# Mutating a minibinder against DNA polymerase III subunit theta

Our target is DNA polymerase III subunit theta: MKHNLARLPQEEMDKVNVDLAAAGVAFKERYNMPVIAEAVEREQPEHLRGWFRERLIAHRLASVNLSRLPYEPKVK

We begin with this 93-residue minibinder: SKKEQELMIALFGAILFGGRDKKIRKAKKGLLREPIEKLQKYAKKVGKEKEMEKILEKFFDYVDNGNPPDLSKEELKLFQELMLDFLQDEENQ

Modelled complex:
């Protein structure tokens, strides 16, 4: 077994990078920056494009929830 | 570089959309230290250092206290302009 502690399993790193790409798309959409979500999806590894879509949906939903719930009062 | 700028965008997104898990938000904020310094340097170069600092304080208030970063219309327009200019500026490449 390899003892290189600086390397993570490549598949786990790829999933993190795909998740970050999806977060970047949702951020650009929230702040009206130019982005084409399908183009970003095509840049992802083919076997992780489903993961990209799942994460994009989650990030878009979180983005909407930020607008609807700016903060809760500390008193209920 | 362009890749560094895109990473900064992705990390902002990951922080804002990661929900209310404070440990995760704080870990991701640490990854933003160097990119944020570059953004602030750019804002200083274009004469908007104080304005960008106020906007970033709102994002960090979300990280620390869970308060959503509600930008005014002027702050939103400025943030959009500075982020887009920063992404296009060859001096940051």
């Amino acid at each position: 077994m390899k003892h290189n502690l600086a390397r993570l399993p490549q598949e786990e790193m790829d999933k993190v990078n795909v998740d970050l790409a999806a977060a970047g798309v949702a951020f650009k959409e929230r702040y009206n920056m130019p982005v084409i979500a399908e183009a970003v999806e095509r840049e992802q590894p083919e076997h992780l494009r489903g993961w990209f879509r799942e994460r994009l949906i989650a990030h878009r939903l979180a983005s909407v929830n930020l607008s609807r719930l700016p903060y809760e009062p500390k008193v209920k | 570089s362009k890749k560094e700028q895109e990473l900064m965008i992705a990390l902002f997104g990951a922080i804002l959309f990661g929900g209310r898990d404070k440990k995760i938000r704080k870990a991701k904020k640490g990854l933003l230290r160097e990119p944020i310094e570059k953004l602030q340097k750019y804002a200083k170069k274009v004469g908007k250092e104080k304005e960008m600092e106020k906007i970033l304080e709102k994002f960090f208030d979300y990280v620390d206290n869970g308060n959503p970063p509600d930008l005014s219309k002027e702050e939103l327009k400025l943030f959009q302009e500075l982020m887009l200019d920063f992404l296009q500026d060859e001096e940051n490449q």

The starting design is helical, and the modelling cannot place it reliably on the target. Each round tests mutations on the best design so far, the current lead. All structures and binding effects here are computed estimates that experiments would have to confirm.

## Round 1: A14Q+R20A+K28L

Compared with the starting design, the binder carrying A14Q+R20A+K28L shows a large gain in predicted affinity.

A defined binding mode emerges. Gln14, in the binder's first helix, hydrogen-bonds to target Asp19 and rests against Ala23 and His59. Leu28, in the second helix, meets target Leu20, a pairing that plausibly suits leucine better than charged lysine. The binder's loop residue Ala20 only grazes target Arg55. No single mutation can take the credit, and all three are carried forward.

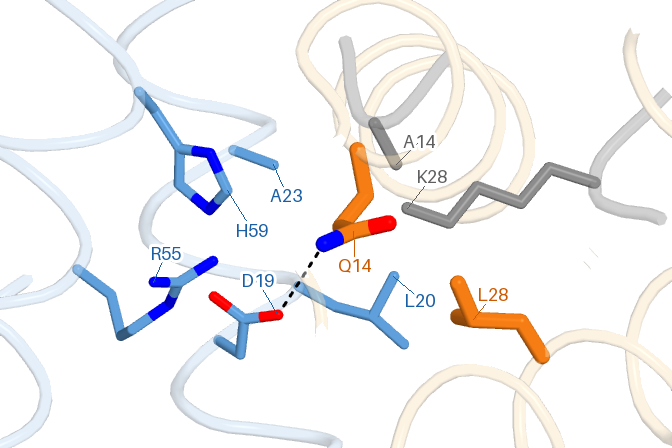
A14Q and K28L near target Asp19, Leu20, Ala23 and His59, with old side chains gray, new ones orange and target residues blue. Each close-up shows one of several predicted models, with close polar atoms joined by dashes; the text goes by what most predictions agree on, which may be fewer bonds.

## Round 2: A10K

A10K appears to improve predicted binding.

In the first helix, Ala10 touches only target Leu20, whereas Lys10 also reaches Ala21. Lysine's long hydrocarbon stem probably covers this nonpolar patch while its charge stays in water. New contacts also form between binder Leu16 and target Leu66, binder Phe17 and target Arg30, and the binder's Gly18 backbone and target Arg55. This variant becomes the current lead.

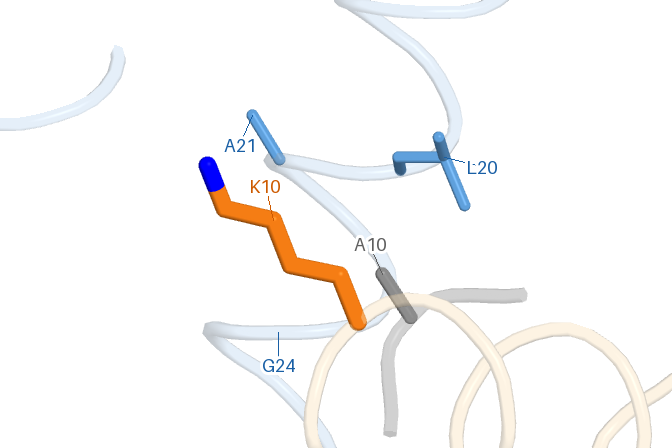
A10K beside target Leu20, Ala21 and Gly24.

## Round 3: L11G+E74A+L76I

The L11G+E74A+L76I variant is predicted to bind less strongly than the current lead.

Binder position 11 still brushes target Leu20, and position 74 has no lasting contact either way. In the fourth helix, Ile76 keeps a light touch on target Leu66 and trades Arg30 for Leu69. Elsewhere, binder Leu16, Gly18 and Ile24 lose their contacts with target Leu66, Arg55 and Trp51, respectively. Glycine may loosen the first helix, but its effect is not isolated. We keep the lead.

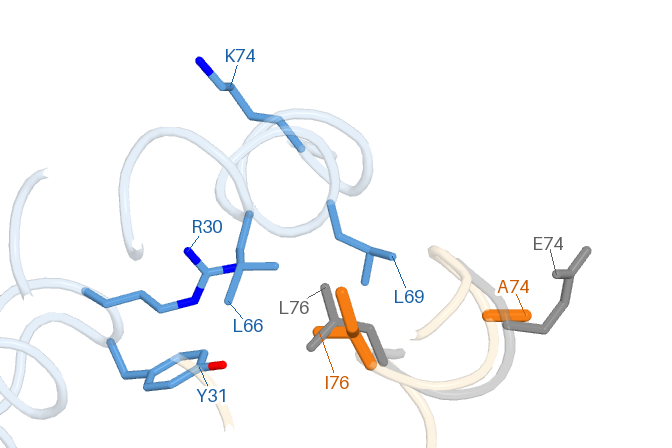
L76I and E74A with target Arg30, Leu66, Leu69 and Lys74.

## Round 4: K10I+F17Y+L84W

Relative to the current lead, K10I+F17Y+L84W brings a large loss of computed affinity.

No reliable binding mode remains. In the lead, first-helix Phe17 nestles among target Ala26, Phe27, Arg30, His59, Ala62, Ser63 and Leu66, while fourth-helix Leu84 lies against target Phe27 and Tyr31. An added hydroxyl or a bulky indole could crowd these sites, and Ile10 lacks lysine's reach. All three are discarded.

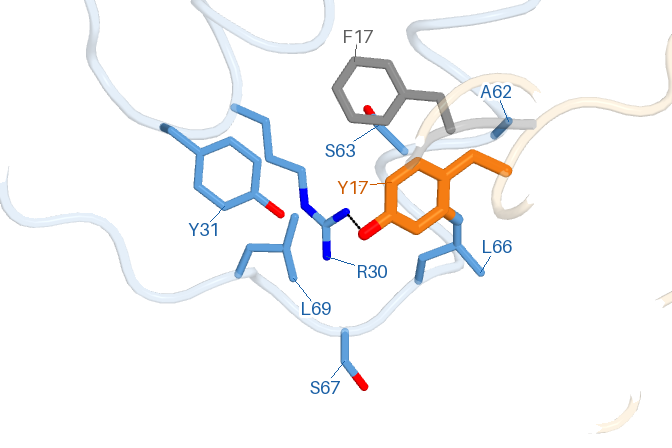
F17Y near target Arg30, Ala62, Ser63 and Leu66.

## Round 5: E6Q+K10F+A27Q

E6Q+K10F+A27Q appears to impair binding severely in the prediction.

The variant cannot be placed with confidence, so our clues come from the lead. There, binder Glu6 forms a salt bridge with target Lys28, which neutral glutamine cannot make. Binder Ala27 fits against target Val16, possibly leaving little room for glutamine, and Phe10 swaps a flexible chain for a rigid ring. The lead stands.

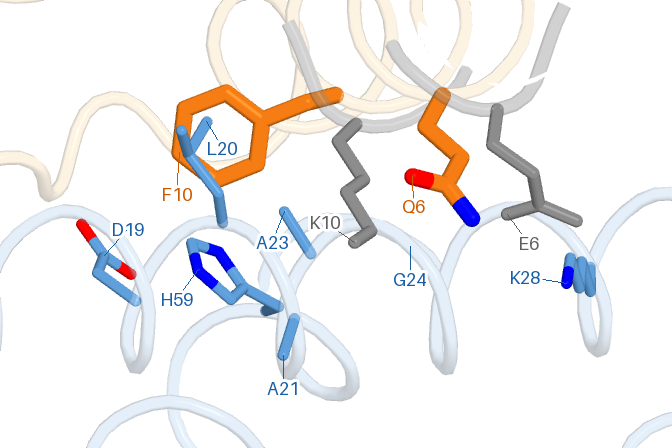
K10F and E6Q laid onto the lead's pose, near target Leu20, Ala21 and Lys28.

## Round 6: K10H+K73D+E74D

It seems from the modelling that K10H+K73D+E74D binds far less strongly than the current lead.

Binder His10 keeps target Leu20 but touches Gly24 in place of Ala21. In the fourth helix, Lys73 leans on target Tyr71, whereas Asp73 meets Pro70 and hydrogen-bonds to the Tyr71 backbone. Binder Asp74 has no stable partner. The new bond apparently cannot offset the contacts that binder Gln14, Leu16 and Gly18 lose with target His59, Leu66 and Arg55. We drop the set.

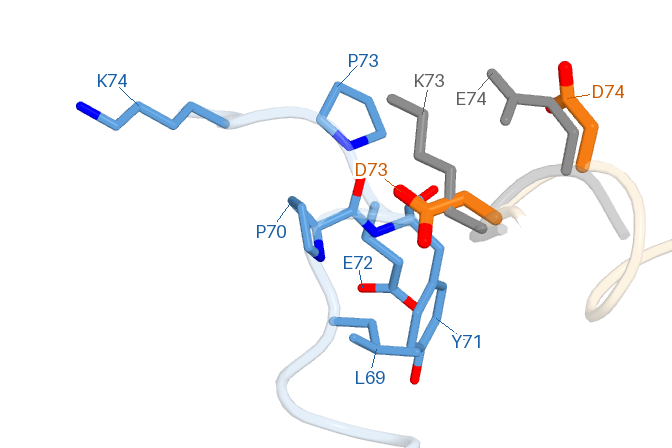
K73D and E74D beside target Pro70, Tyr71 and Glu72.

## Round 7: K10A+Q14A+F17L

Against the current lead, the binder carrying K10A+Q14A+F17L shows a steep fall in predicted affinity.

The binding mode becomes uncertain. Two mutations restore starting alanines, removing the side chains that reach target Ala21 and hydrogen-bond to target Asp19. Binder Leu17 stays hydrophobic but may underfill the phenylalanine's pocket. None is kept.

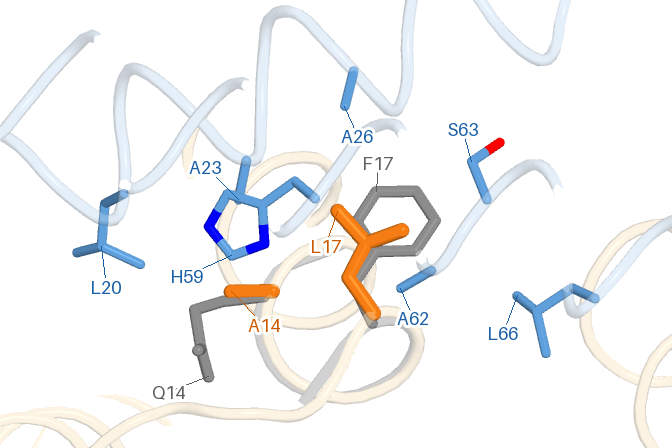
F17L and Q14A laid onto the lead's pose, near target Ala23, His59, Ala62 and Leu66.

## Round 8: I9W+L11W+K73I

I9W+L11W+K73I is expected to weaken binding greatly.

Again, no dependable placement is found. In the lead, binder Ile9 sits against target Phe27 and Lys28, and binder Leu11 skims target Leu20. Two tryptophans may be too bulky for this stretch of the first helix, although replacing the lysine beside target Tyr71 could also matter. The lead is unchanged.

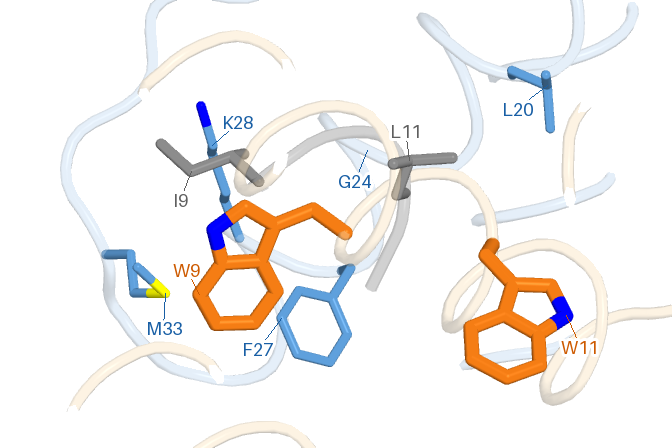
I9W and L11W near target Leu20, Phe27 and Lys28.

## Round 9: F17Y+G18R+L28S

The F17Y+G18R+L28S variant is modelled to bind much less strongly than the current lead.

It settles into no trustworthy arrangement. Besides adding a hydroxyl at binder position 17, it replaces the loop glycine whose backbone hydrogen-bonds to target Arg55, and the incoming arginine could repel that residue. Small, polar Ser28 is also unlikely to cover target Leu20 as leucine does. We set these mutations aside.

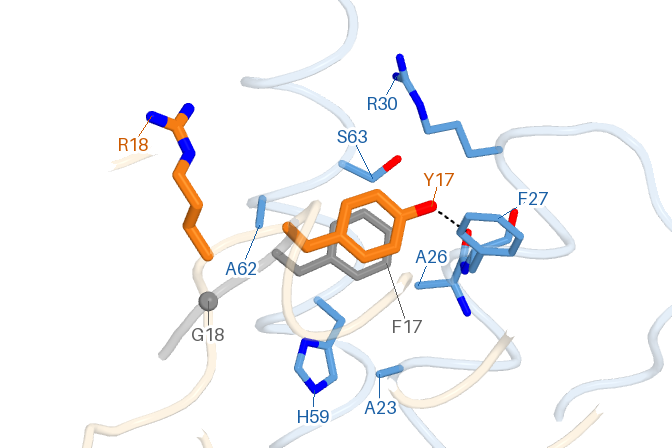
F17Y and G18R near target Phe27, Arg30, His59 and Ala62.

## Round 10: F17W

Compared with the current lead, F17W alone causes a large loss of predicted affinity.

Binder Trp17 retains target Ala26, Ala62, Ser63 and Leu66 but loses Phe27, Arg30 and His59. The backbone hydrogen bonds from binder Gly18 and Gly19 to target Arg55 vanish too, despite new contacts with target Met33 and Tyr71 elsewhere. The larger ring probably shifts the binder, suggesting that the pocket selects for shape as well as aromatic character. Phe17 stays.

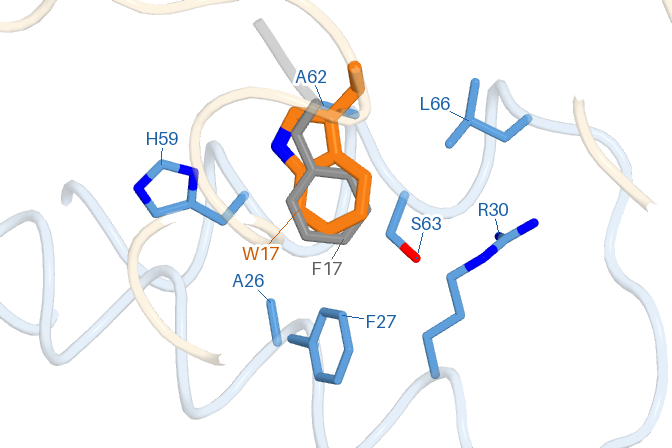
F17W among target Ala26, Phe27, Arg30, His59 and Leu66, with the old binder laid onto the new pose.

## Round 11: Q5L+V46K+K77E

Q5L+V46K+K77E appears to strengthen binding in the calculation.

These positions, in the binder's first, second and fourth helices, make no persistent target contact before or after. Elsewhere, binder Leu16 and Met83 gain contacts with target Tyr31, while binder Gln14 no longer rests on target His59, Gly18 loses target Arg55 and Lys73 leaves target Tyr71. The benefit may be indirect, through helix stability or charge balance, as the contacts do not clearly explain it. This variant becomes the current lead.

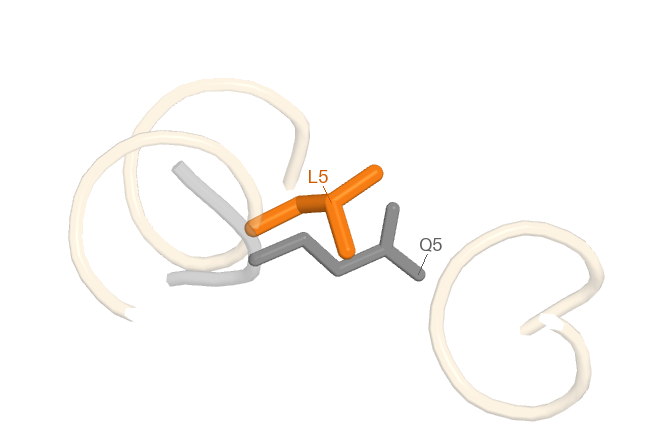
Q5L, with no target residue close enough to be drawn.

## Round 12: E74M

The E74M variant is predicted to bind about as strongly as the current lead.

Neither glutamate nor methionine at this fourth-helix position holds a contact with the target, so the extra hydrophobic surface presumably has nothing to bury against. We retain Glu74.

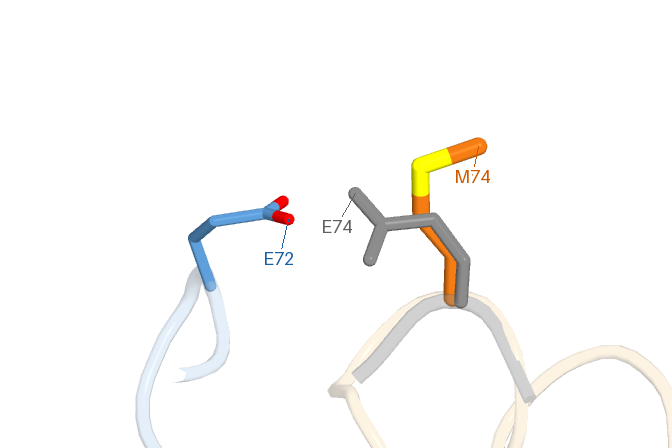
E74M near target Glu72.

## Round 13: K10E+F59Y+Q80E

Relative to the current lead, the binder carrying K10E+F59Y+Q80E shows reduced computed affinity.

Binder Glu10 keeps target Leu20 but loses Ala21, and third-helix position 59 stays off the interface. In the fourth helix, Glu80 turns glutamine's hydrogen bond with target Arg30 into a salt bridge and preserves the contacts with target Tyr31. A few contacts appear elsewhere, but binder Ile24 and Ala27 part from target Asp19 and Val16. A new salt bridge evidently does not guarantee a net gain, and the lead stands.

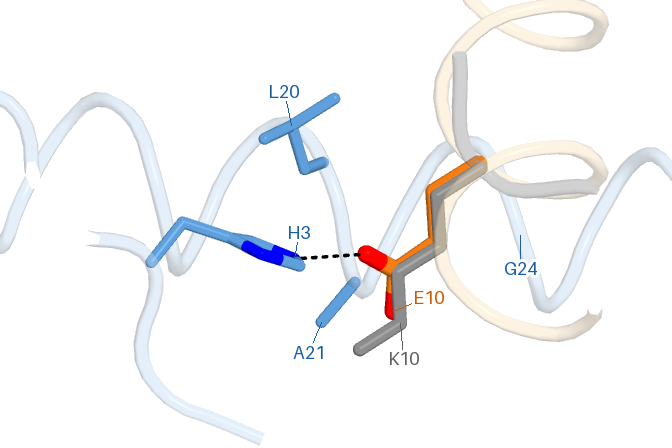
K10E beside target Leu20, Ala21 and Gly24.

## Round 14: F17E

F17E appears to impair predicted binding sharply.

Binder Glu17 hydrogen-bonds to target His59 and the Phe27 backbone, but gives up the ring's contacts with Ala26, Arg30, Ser63 and Leu66. Binder Leu16 and Met83 also lose target Tyr31. Placing a charge in a largely nonpolar pocket probably costs more than these bonds repay. We keep phenylalanine.

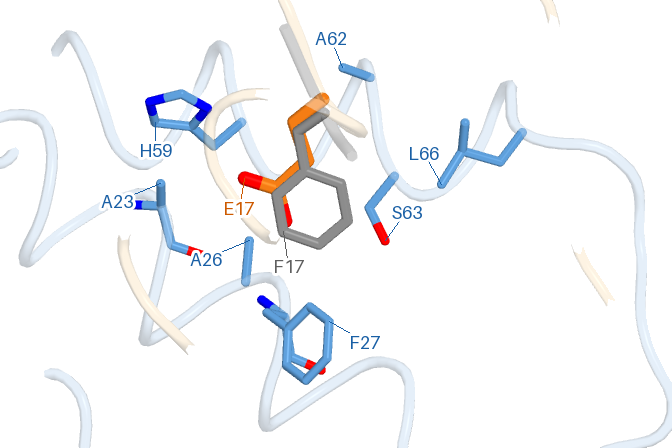
F17E among target Ala23, Phe27, His59 and Ala62.

## Round 15: F12W

The F12W variant seems, by calculation, to bind less strongly than the current lead.

Either ring at this first-helix position makes only glancing contact with target Phe27, and binder Leu16 now loses target Tyr31. The added bulk may disturb nearby packing without offering anything in return. The mutation is dropped.

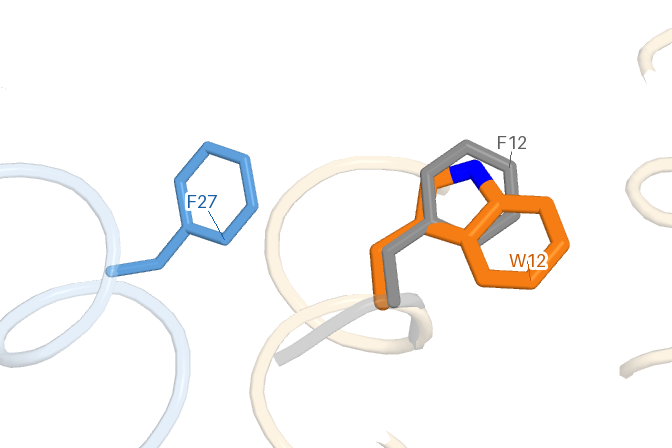
F12W next to target Phe27.

## Round 16: F17Q+L84V+L87I

Against the current lead, F17Q+L84V+L87I shows a large drop in predicted affinity.

Binder Gln17 hydrogen-bonds to target His59 and the Ala23 and Phe27 backbones, but no longer reaches Ala26, Arg30 or Leu66. In the fourth helix, Leu84 covers target Phe27 and Tyr31, and Leu87 covers Phe27; their beta-branched replacements hold neither. Binder Leu16 and Ile24 lose contacts too. Poorer hydrophobic packing is the likely cause, though we cannot apportion it. The lead is retained.

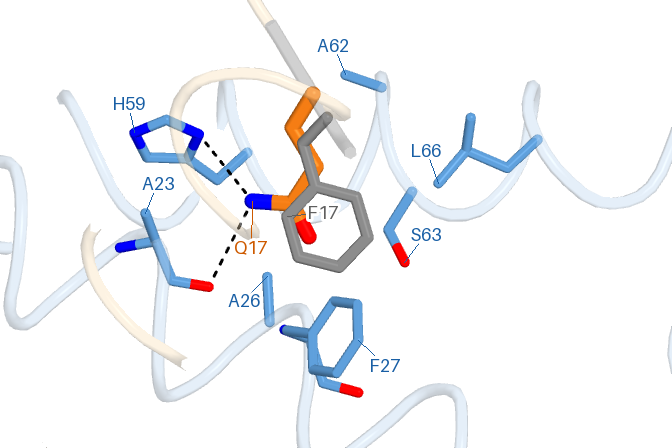
F17Q among target Ala23, Phe27, His59, Ala62 and Ser63.

## What this target wants from a binder

The best design comes from round 11. It carries Q5L+A10K+A14Q+R20A+K28L+V46K+K77E, has a confidently modelled interface and is predicted to bind far better than the start.

Its sequence is: SKKELELMIKLFGQILFGGADKKIRKALKGLLREPIEKLQKYAKKKGKEKEMEKILEKFFDYVDNGNPPDLSKEELELFQELMLDFLQDEENQ

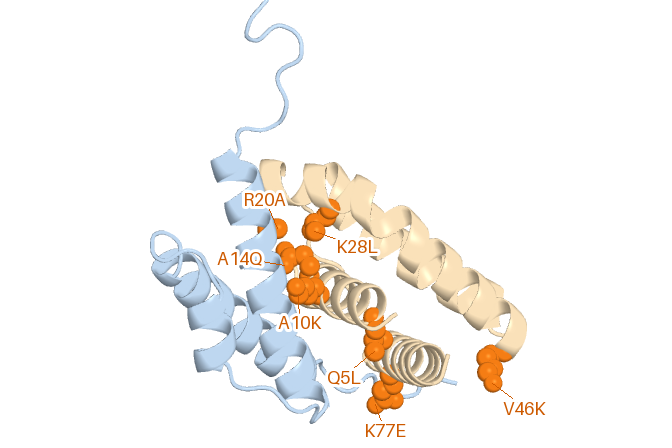
The whole final complex, with the target pale blue, the binder pale orange and side chains that differ from the start as orange spheres.

The predictions favor phenylalanine at binder position 17, filling the pocket that includes target Ala26, Phe27, Ala62 and Leu66. Around it, they favor hydrophobic cover: binder Ile9, Leu16, Met83, Leu84 and Leu87 over target Phe27 and Tyr31, and binder Leu76 against target Leu66 and Leu69. On the second helix, Ile24, Ala27 and Leu28 cover the patch around target Val16, Leu20 and Trp51.

Lysine is preferred over alanine at binder position 10, where it spans target Leu20 and Ala21. The polar contacts, not tested individually, pair binder Glu6 with target Lys28, binder Lys23 with target Glu12, binder Gln14 with target Asp19 and His59, and binder Gln80 with target Arg30 and Tyr31.

The predictions argue most directly against tryptophan or glutamate at binder position 17 and tryptophan at position 12. More tentatively, they discourage enlarging other first-helix residues, replacing the fourth-helix leucines, and trading hydrophobic packing for extra polar bonds.